The target was the Inhibitor I9 domain-containing protein from Aspergillus subgen. Circumdati.

Target sequence (possibly a single domain): MPVIVYVADREMFRDDDSIFHEILASHGIQKGDYEVELYATFPMLIFDELSDDVISELETIEVVQIERVD

Starting nanobody, numbered sequentially along the chain: EVQLLESGGGLVQPGGSLRLSCAASGRIGHIILMAWFRQAPGKERELVSEIAGRINIYYADSVKGRFTISRDNSKNTLYLQMNSLKPEDTAVYYCNADILYSSDKENYWGQGTLVTVSS

Co-folded model of the target and the binder:
Amino acid sequence: MPVIVYVADREMFRDDDSIFHEILASHGIQKGDYEVELYATFPMLIFDELSDDVISELETIEVVQIERVD
Amino acid sequence: EVQLLESGGGLVQPGGSLRLSCAASGRIGHIILMAWFRQAPGKERELVSEIAGRINIYYADSVKGRFTISRDNSKNTLYLQMNSLKPEDTAVYYCNADILYSSDKENYWGQGTLVTVSS
Repeated sequence: MPVIVYVADREMFRDDDSIFHEILASHGIQKGDYEVELYATFPMLIFDELSDDVISELETIEVVQIERVD
Repeated sequence: EVQLLESGGGLVQPGGSLRLSCAASGRIGHIILMAWFRQAPGKERELVSEIAGRINIYYADSVKGRFTISRDNSKNTLYLQMNSLKPEDTAVYYCNADILYSSDKENYWGQGTLVTVSS
């Protein structure tokens, strides 16, 4: 089930050492495991699937919003 | 496929207000972004405002503080509230949407609605 992750902070996404990327890496998620769209405002990531544990950790980041696609 | 239909354009005096609507219909997947663009005579189409998800909102500098974008997910409808209108806001306004279907993202445009700001 696809999961969409919106990041409302370009530096959070661009910094490979940010808490955003630390969480992904801690769950074995690397670049290439998701698609990235760069809109005029902020990056949006599309995952084919994403576990509830990863979603819960990412949602602790104030600038992150997550939508599940049914 | 999806059809986007804009409405709410018209003739208004400087300082006036208009509210544009864009209704999506058809086989609507998951809408990930909706946006308003505008094109004035003799100019290139430009991004006015966009909304992605709930909190990712962009406004062009020329409209900040005057225009407000919003979205009603229950109606698959995008709005643009335009206040303090100026002659330079005169343009055809277009709705645009990125929609995700299973494995594919598709982009759609509306036909446009004309806004004329003149004395």

All structures and binding verdicts here came from computation, with no experimental measurement behind them.

## Design 1: K105R

If I had to sum up the predicted effect of K105R in a word, it'd be neutral. Lys105, in the binder's CDR3, had rested against the target's Glu37, while arginine formed salt bridges with both Glu35 and Glu37. A positive charge suited these acidic strand residues, but the new pairing brought no clear benefit, and the starting nanobody remained the parent sequence.

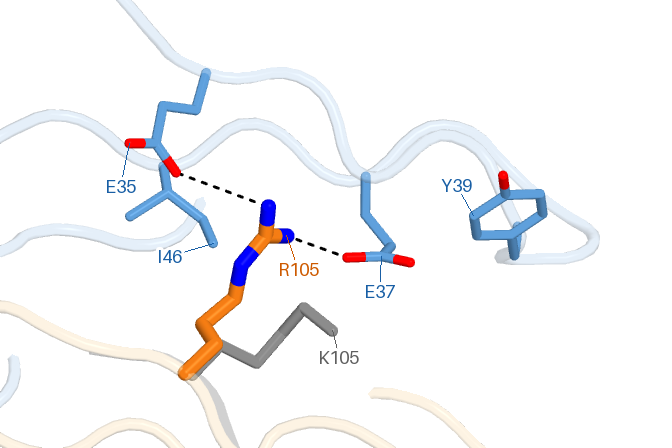
K105R near the target's Glu35 and Glu37, with the old side chain in gray, the new one in orange and target residues in blue. These views use one predicted model apiece and draw its polar contacts as dashes; the text goes by what most predictions agree on, which may be fewer bonds.

## Design 2: A52M

The A52M variant's affinity was estimated to be lower than that of the parent sequence. Ala52, in CDR2, had sat against the target's Tyr6, and with methionine there the complex could not be modelled reliably. Where a methyl group already reached the target, there was probably little room for anything longer. Alanine stayed.

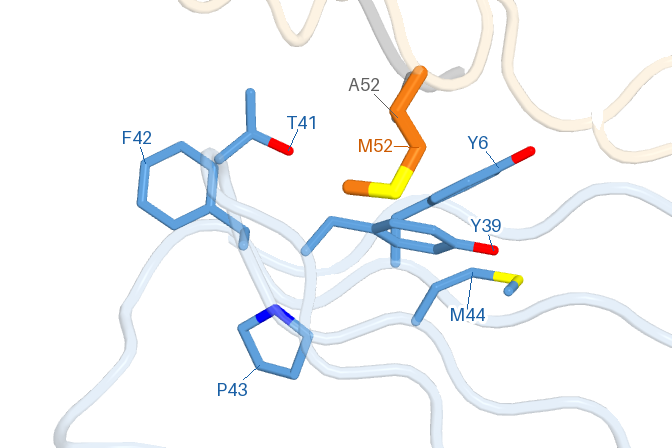
A52M with the target's Tyr6, Phe42 and Met44.

## Design 3: L33I

For L33I, predicted binding was weaker. Leu33, in CDR1, had leaned on the target's Tyr39, whereas the isoleucine version gave no trustworthy binding arrangement. The two residues are equally large and similarly greasy, so I'd suspect shape: isoleucine branches right beside the backbone. The mutation was dropped.

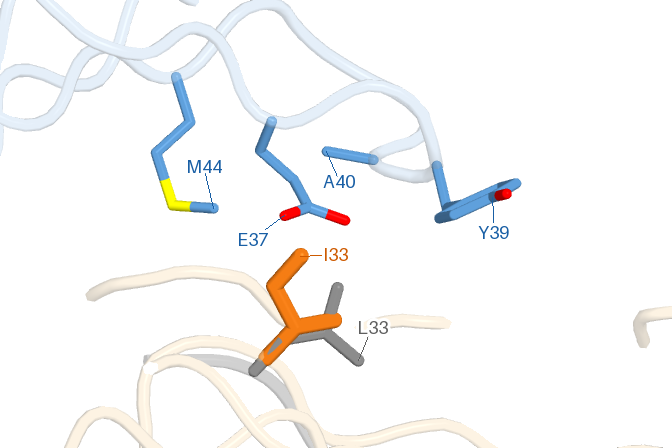
L33I beside the target's Tyr39, Ala40 and Met44.

## Design 4: N56K

In a word, the prediction for N56K was worse. Asn56, in CDR2, had fitted against the target's loop residues Ala8 and Phe42. With lysine, the nanobody's placement became uncertain. A long, charged side chain may have been awkward beside those nonpolar neighbors, and asparagine was retained.

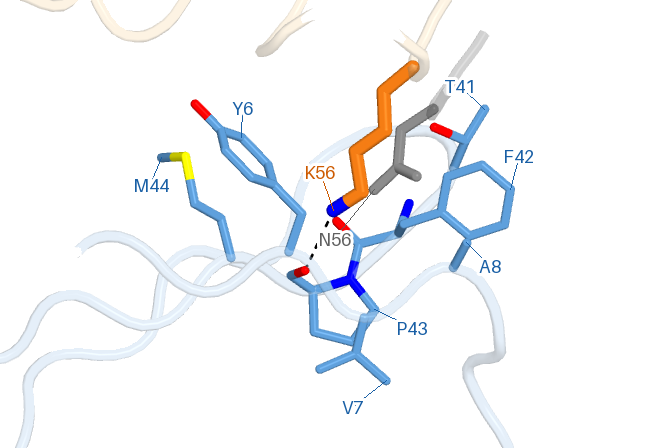
N56K with the target's Ala8 and Phe42.

## Design 5: R54K

The R54K variant's estimated affinity was close to that of the parent sequence. Arg54, in CDR2, had lain against the target's Gln65 and made a backbone hydrogen bond to it, and lysine did both too. That made sense, since the swap preserved the backbone and a long, positive side chain. With nothing gained, arginine stayed.

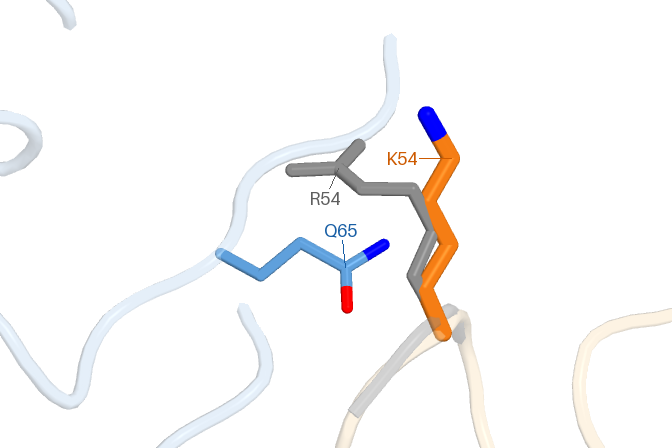
R54K next to the target's Gln65.

## Design 6: Y58F

For Y58F, modelled binding held steady. Tyr58, in CDR2, had covered the target's Ala40 and Thr41, while phenylalanine touched only Ala40. Apparently neither the hydroxyl nor this contact with Thr41 was worth much. The parent sequence was unchanged.

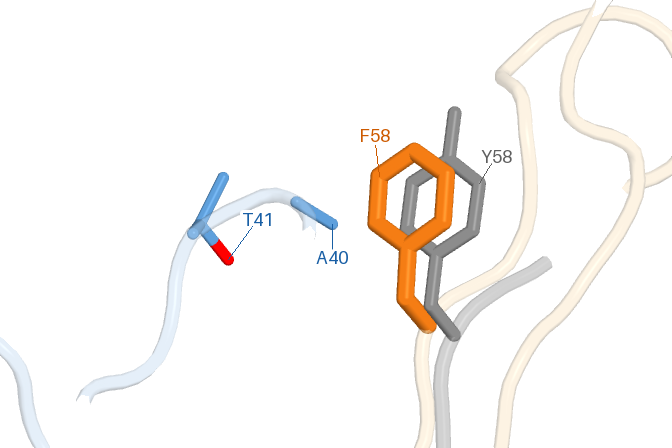
Y58F with the target's Ala40 and Thr41.

## Design 7: E50Y

My one-word summary of the E50Y prediction would be worse. Glu50, in CDR2, had nestled against the target's Ala40 and Thr41, hydrogen bonding to the backbone of both and to the Thr41 side chain. Tyrosine left no dependable model of the complex. A carboxylate can accept several hydrogen bonds from a loop, an arrangement that a bulky phenol probably could not reproduce. Glutamate was kept.

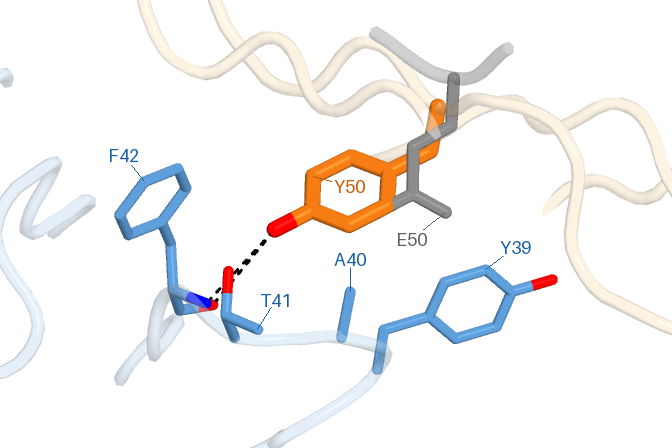
E50Y at the target loop containing Ala40 and Thr41.

## Design 8: I32M

The I32M variant's affinity was estimated to be higher than that of the parent sequence. Ile32, in CDR1, had contacted the target's Ile4 and Met44 and made a backbone hydrogen bond to Tyr6. Methionine preserved all of that and also reached Ile46. Its longer, more flexible side chain seemed to cover this hydrophobic strand surface more fully. This design became the parent sequence.

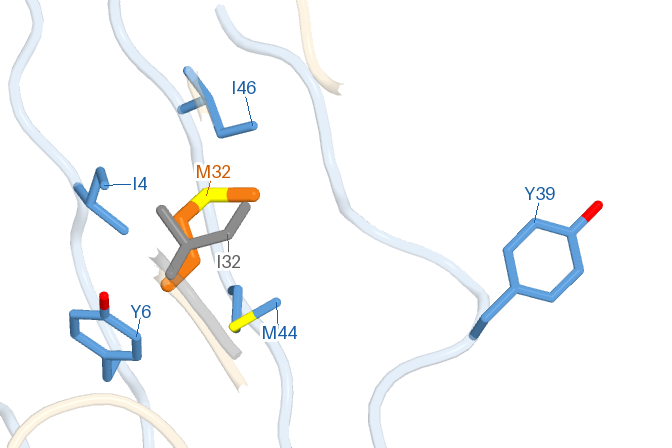
I32M among the target's Ile4, Tyr6, Met44 and Ile46.

## Design 9: H30R

For H30R, computed binding fell. His30, in CDR1, had been tucked against the target's Ile4, Glu67 and Val69, with a hydrogen bond to Glu67. Arginine might look like a natural partner for that glutamate, but it yielded no convincing bound structure. The compact ring was perhaps better at combining a polar bond with nonpolar packing, so histidine stayed.

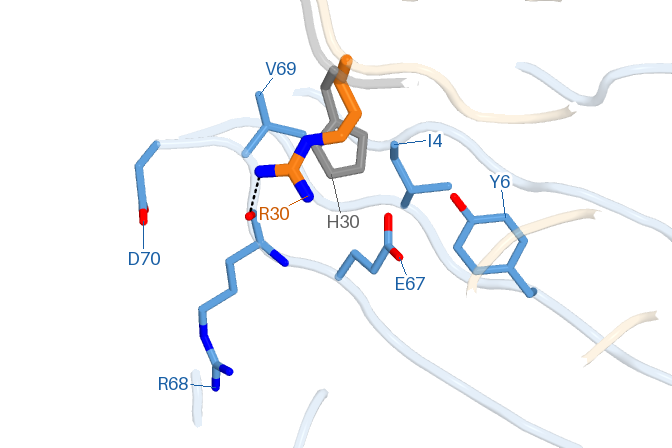
H30R near the target's Ile4, Glu67 and Val69.

## Design 10: L100Y

Put in a word, the forecast for L100Y was worse. Leu100, in CDR3, had touched the target's Ile4 and Val69. Tyrosine held on to Val69 and reached Pro2 and Ile46, but gave up Ile4. Those partners were all nonpolar too, so the contacts alone did not explain the drop. Leucine remained in the parent sequence.

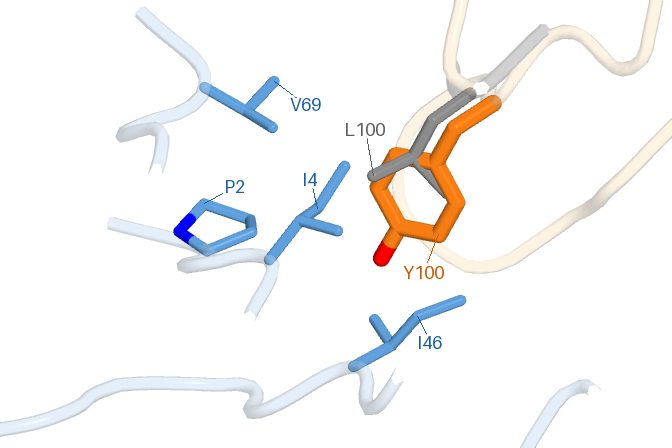
L100Y with the target's Pro2, Ile4, Ile46 and Val69.

## Design 11: N56V and I57D

With N56V and I57D together, affinity was estimated to be below that of the parent sequence. In CDR2, Asn56 had contacted the target's Ala8 and Phe42, but valine found no lasting partner. Ile57 had only grazed Phe42, whereas aspartate settled against it and hydrogen bonded to Thr41.

The binder's Ala52 and Ile55 also picked up Phe42, while its Glu50 lost a hydrogen bond to Thr41. Aspartate may have competed with Glu50, though the two mutations' effects could not be separated. Neither was kept.

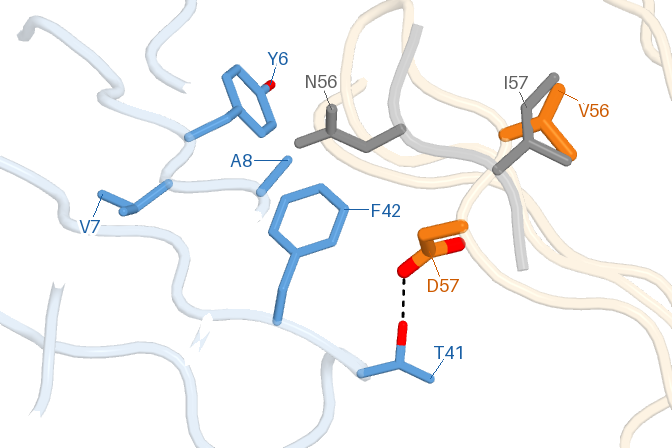
N56V and I57D near the target's Ala8, Thr41 and Phe42.

## Design 12: D98L

For D98L, predicted binding rose. Asp98, in CDR3, had hydrogen bonded to the target's Tyr39 in the starting nanobody, but in the current parent sequence it sat close to the similarly charged Glu37. Leucine packed against both Glu37 and Tyr39, probably replacing repulsion with useful contact.

Elsewhere on the binder, Leu33 gained contact with Tyr39, Glu50 with Ala40, and Asn96 hydrogen bonded to Tyr39. Asn56 let go of the target's Ala8 and Phe42, which evidently was affordable. D98L joined I32M in the parent sequence.

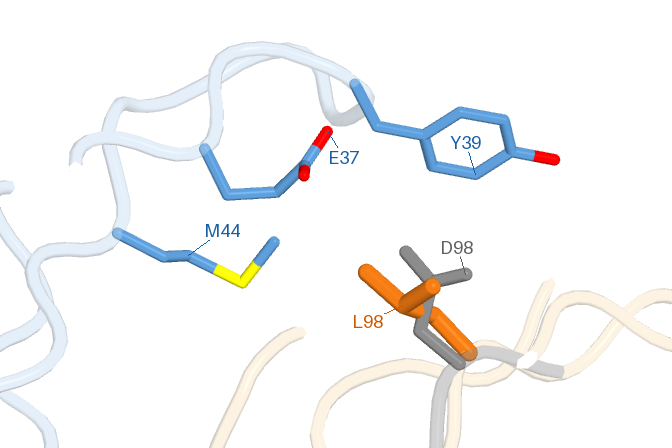
D98L beside the target's Glu37 and Tyr39.

## Design 13: L33F

If I had to give the L33F prediction one word, it'd be better. The binder's Leu33 had been touching the target's Tyr39 and Ala40, and phenylalanine extended that to Met44. Asn107, in CDR3, also gained a hydrogen bond to Tyr39. A broad, flat ring appeared to fill this site well, in line with the earlier hint from isoleucine that shape mattered. L33F was carried forward.

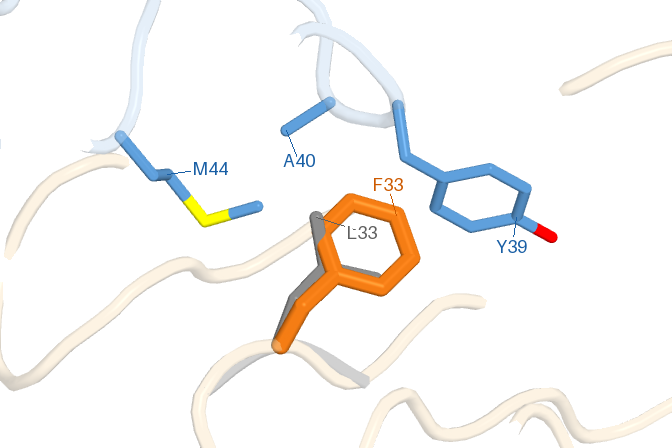
L33F with the target's Tyr39, Ala40 and Met44.

## Design 14: K105W

The K105W variant's affinity was estimated to be far lower than that of the parent sequence. By now the binder's Lys105 formed salt bridges with the target's Glu35 and Glu37 and lay along Glu37 and Ile46. Tryptophan produced no reliable complex. Since arginine had been tolerated, losing the positive charge was a likely cause, possibly compounded by the rigid ring's bulk. Lysine stayed.

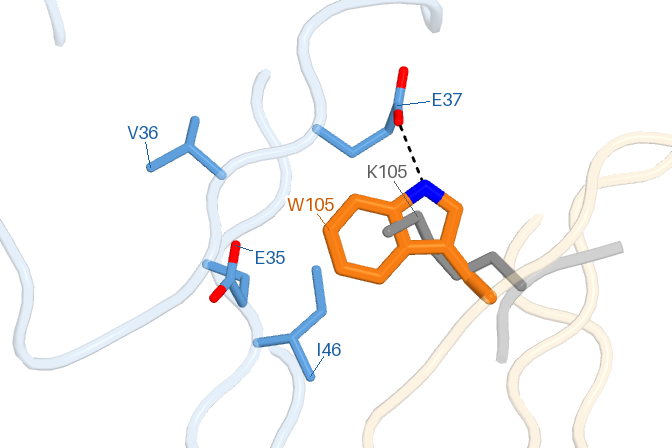
K105W near the target's Glu35, Glu37 and Ile46.

## Design 15: L100V

For L100V, modelled binding declined. In this parent sequence the binder's Leu100 contacted the target's Ile4 and Ile46. Valine kept Ile4 but traded Ile46 for Val69, and the binder's Met32 gained contact with Tyr6. The shorter side chain may have covered less of the hydrophobic patch, although tyrosine had shown that size alone was no guide. Valine was not adopted.

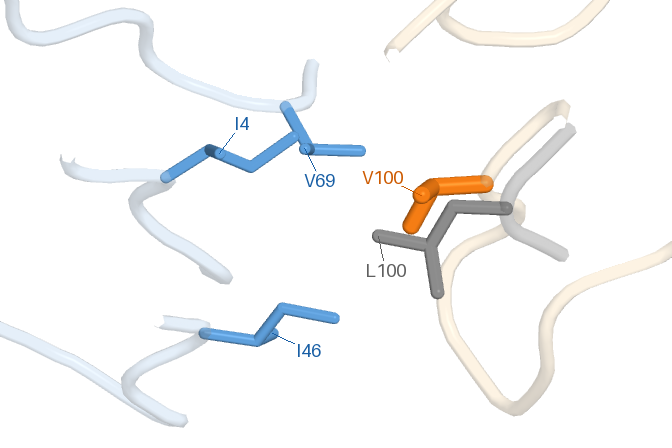
L100V with the target's Ile4, Ile46 and Val69.

## Design 16: F33M

Reduced to a word, the computed result for F33M was worse. Methionine kept the ring's contacts with the target's Tyr39 and Met44 but missed Ala40. The binder's Leu98 and Asn107 lost their hold on Tyr39, and Glu50 lost its packing against Thr41.

In return, the binder's Ala52 and Asn56 reached Phe42, and Asn56 hydrogen bonded to Gln65, but that did not compensate. I'd infer that the rigid ring helped organize the contacts around Tyr39. Phe33 was retained.

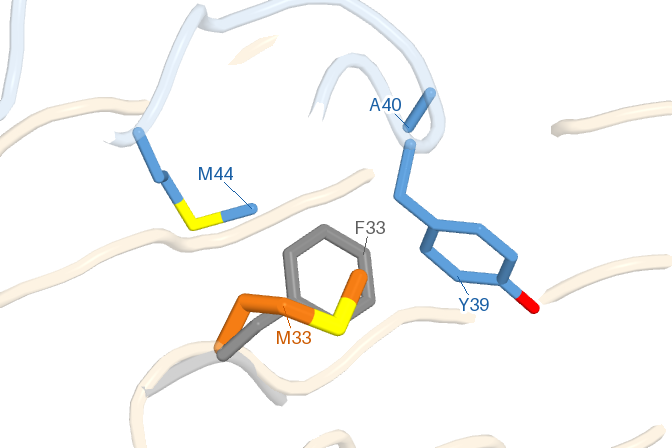
F33M beside the target's Tyr39, Ala40 and Met44.

## Design 17: I55R and L100Y

With I55R and L100Y combined, affinity was estimated to exceed that of the parent sequence. Ile55, in CDR2, had rested on the target's Gln65 and made a backbone hydrogen bond to it. Arginine still rested there but hydrogen bonded to the backbone of Val64 instead, and the binder's Asn56 gained a hydrogen bond to Gln65. Replacing Leu100 with tyrosine again gave up the target's Ile4, this time keeping Ile46 and adding Pro2 and Val69.

It was tempting to credit arginine, a good donor for backbone carbonyls, because L100Y alone had fared worse. However, that comparison predated D98L and L33F, and I55R was never tried alone. The gain belonged to the pair, and both entered the parent sequence.

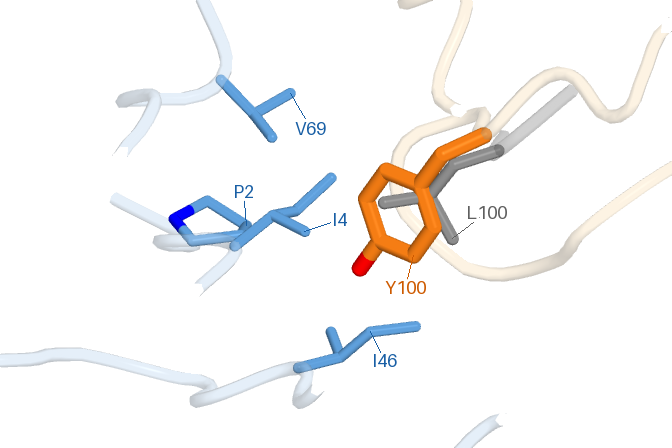
The L100Y mutation of this pair, with the target's Pro2, Ile4, Ile46 and Val69.

## Design 18: G53A

For G53A, predicted binding went down. Gly53, in CDR2, had only brushed the target's Tyr6, Gln65 and Glu67, while alanine pressed against Tyr6 and Gln65. Meanwhile the binder's Arg54 lost a salt bridge to Glu67, and Arg55 lost its hydrogen bond to the Val64 backbone. The added methyl probably nudged the loop out of position, costing more than its packing earned. Glycine stayed.

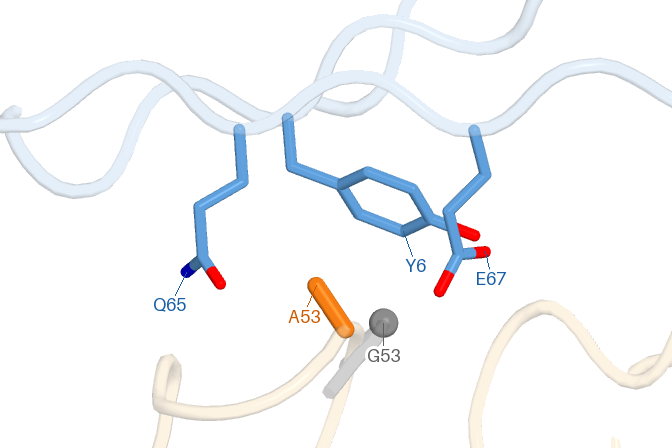
G53A with the target's Tyr6, Gln65 and Glu67.

## Design 19: I57T and K105R

In a word, I57T plus K105R was predicted to be neutral. Neither isoleucine nor threonine at binder position 57 kept up any contact with the target. Arg105 reproduced lysine's salt bridges to the target's Glu35 and Glu37 and its packing on Glu37 and Ile46, while the binder's Asn107 added contact with Tyr39. The interface changed little, and neither mutation was carried forward.

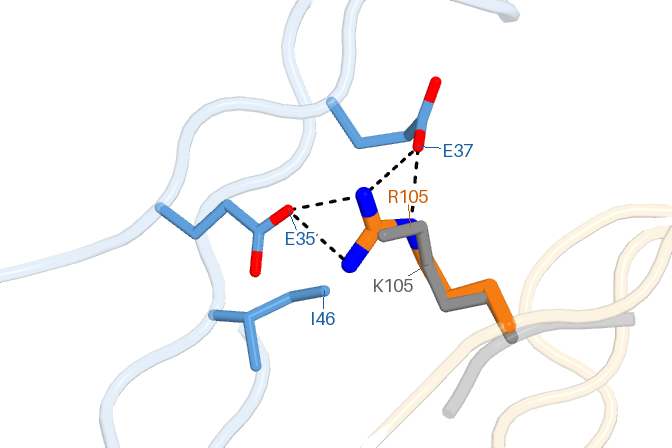
The K105R mutation of this pair, with the target's Glu35, Glu37 and Ile46.

## The resulting nanobody

Design 17 was the best overall, carrying I32M, L33F, I55R, D98L and L100Y. Its interface was modelled with confidence, and its predicted binding was far better than that of the starting nanobody.

Final sequence: EVQLLESGGGLVQPGGSLRLSCAASGRIGHIMFMAWFRQAPGKERELVSEIAGRRNIYYADSVKGRFTISRDNSKNTLYLQMNSLKPEDTAVYYCNALIYYSSDKENYWGQGTLVTVSS

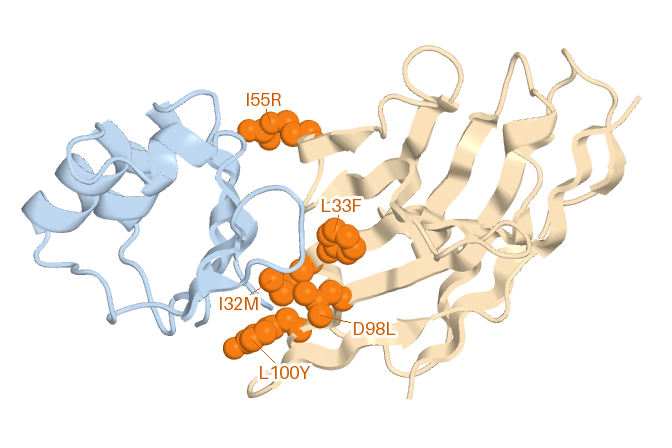
The whole final complex, with the target in pale blue, the binder in pale orange and side chains that differ from the start as orange spheres.

The predictions favored well-shaped hydrophobic side chains in CDR1: Met32 across the target's Ile4, Met44 and Ile46, and Phe33 against Tyr39, Ala40 and Met44. Beside the target's acidic Glu35 and Glu37, they favored lysine or arginine at binder position 105 and uncharged leucine at 98. The binder's Asn96 and Asn107 supplied hydrogen bonds to the target's Tyr39.

Around that core, the models preferred the binder's His30 at the target's Glu67, Glu50 at the Ala40–Thr41 loop, and small residues at 52 and 53. Those sat just before Arg54, Arg55 and Asn56, which bonded to the target's Val64, Gln65 and Glu67. Arg55 and Tyr100 were supported only as a pair, and binder position 58 accepted either tyrosine or phenylalanine.

On the binder, the predictions argued against added bulk at 52 or 53, a negative charge at 98, isoleucine or methionine at 33, arginine at 30, tyrosine at 50, lysine at 56, valine at 100 and, most strongly, tryptophan in place of the positive charge at 105.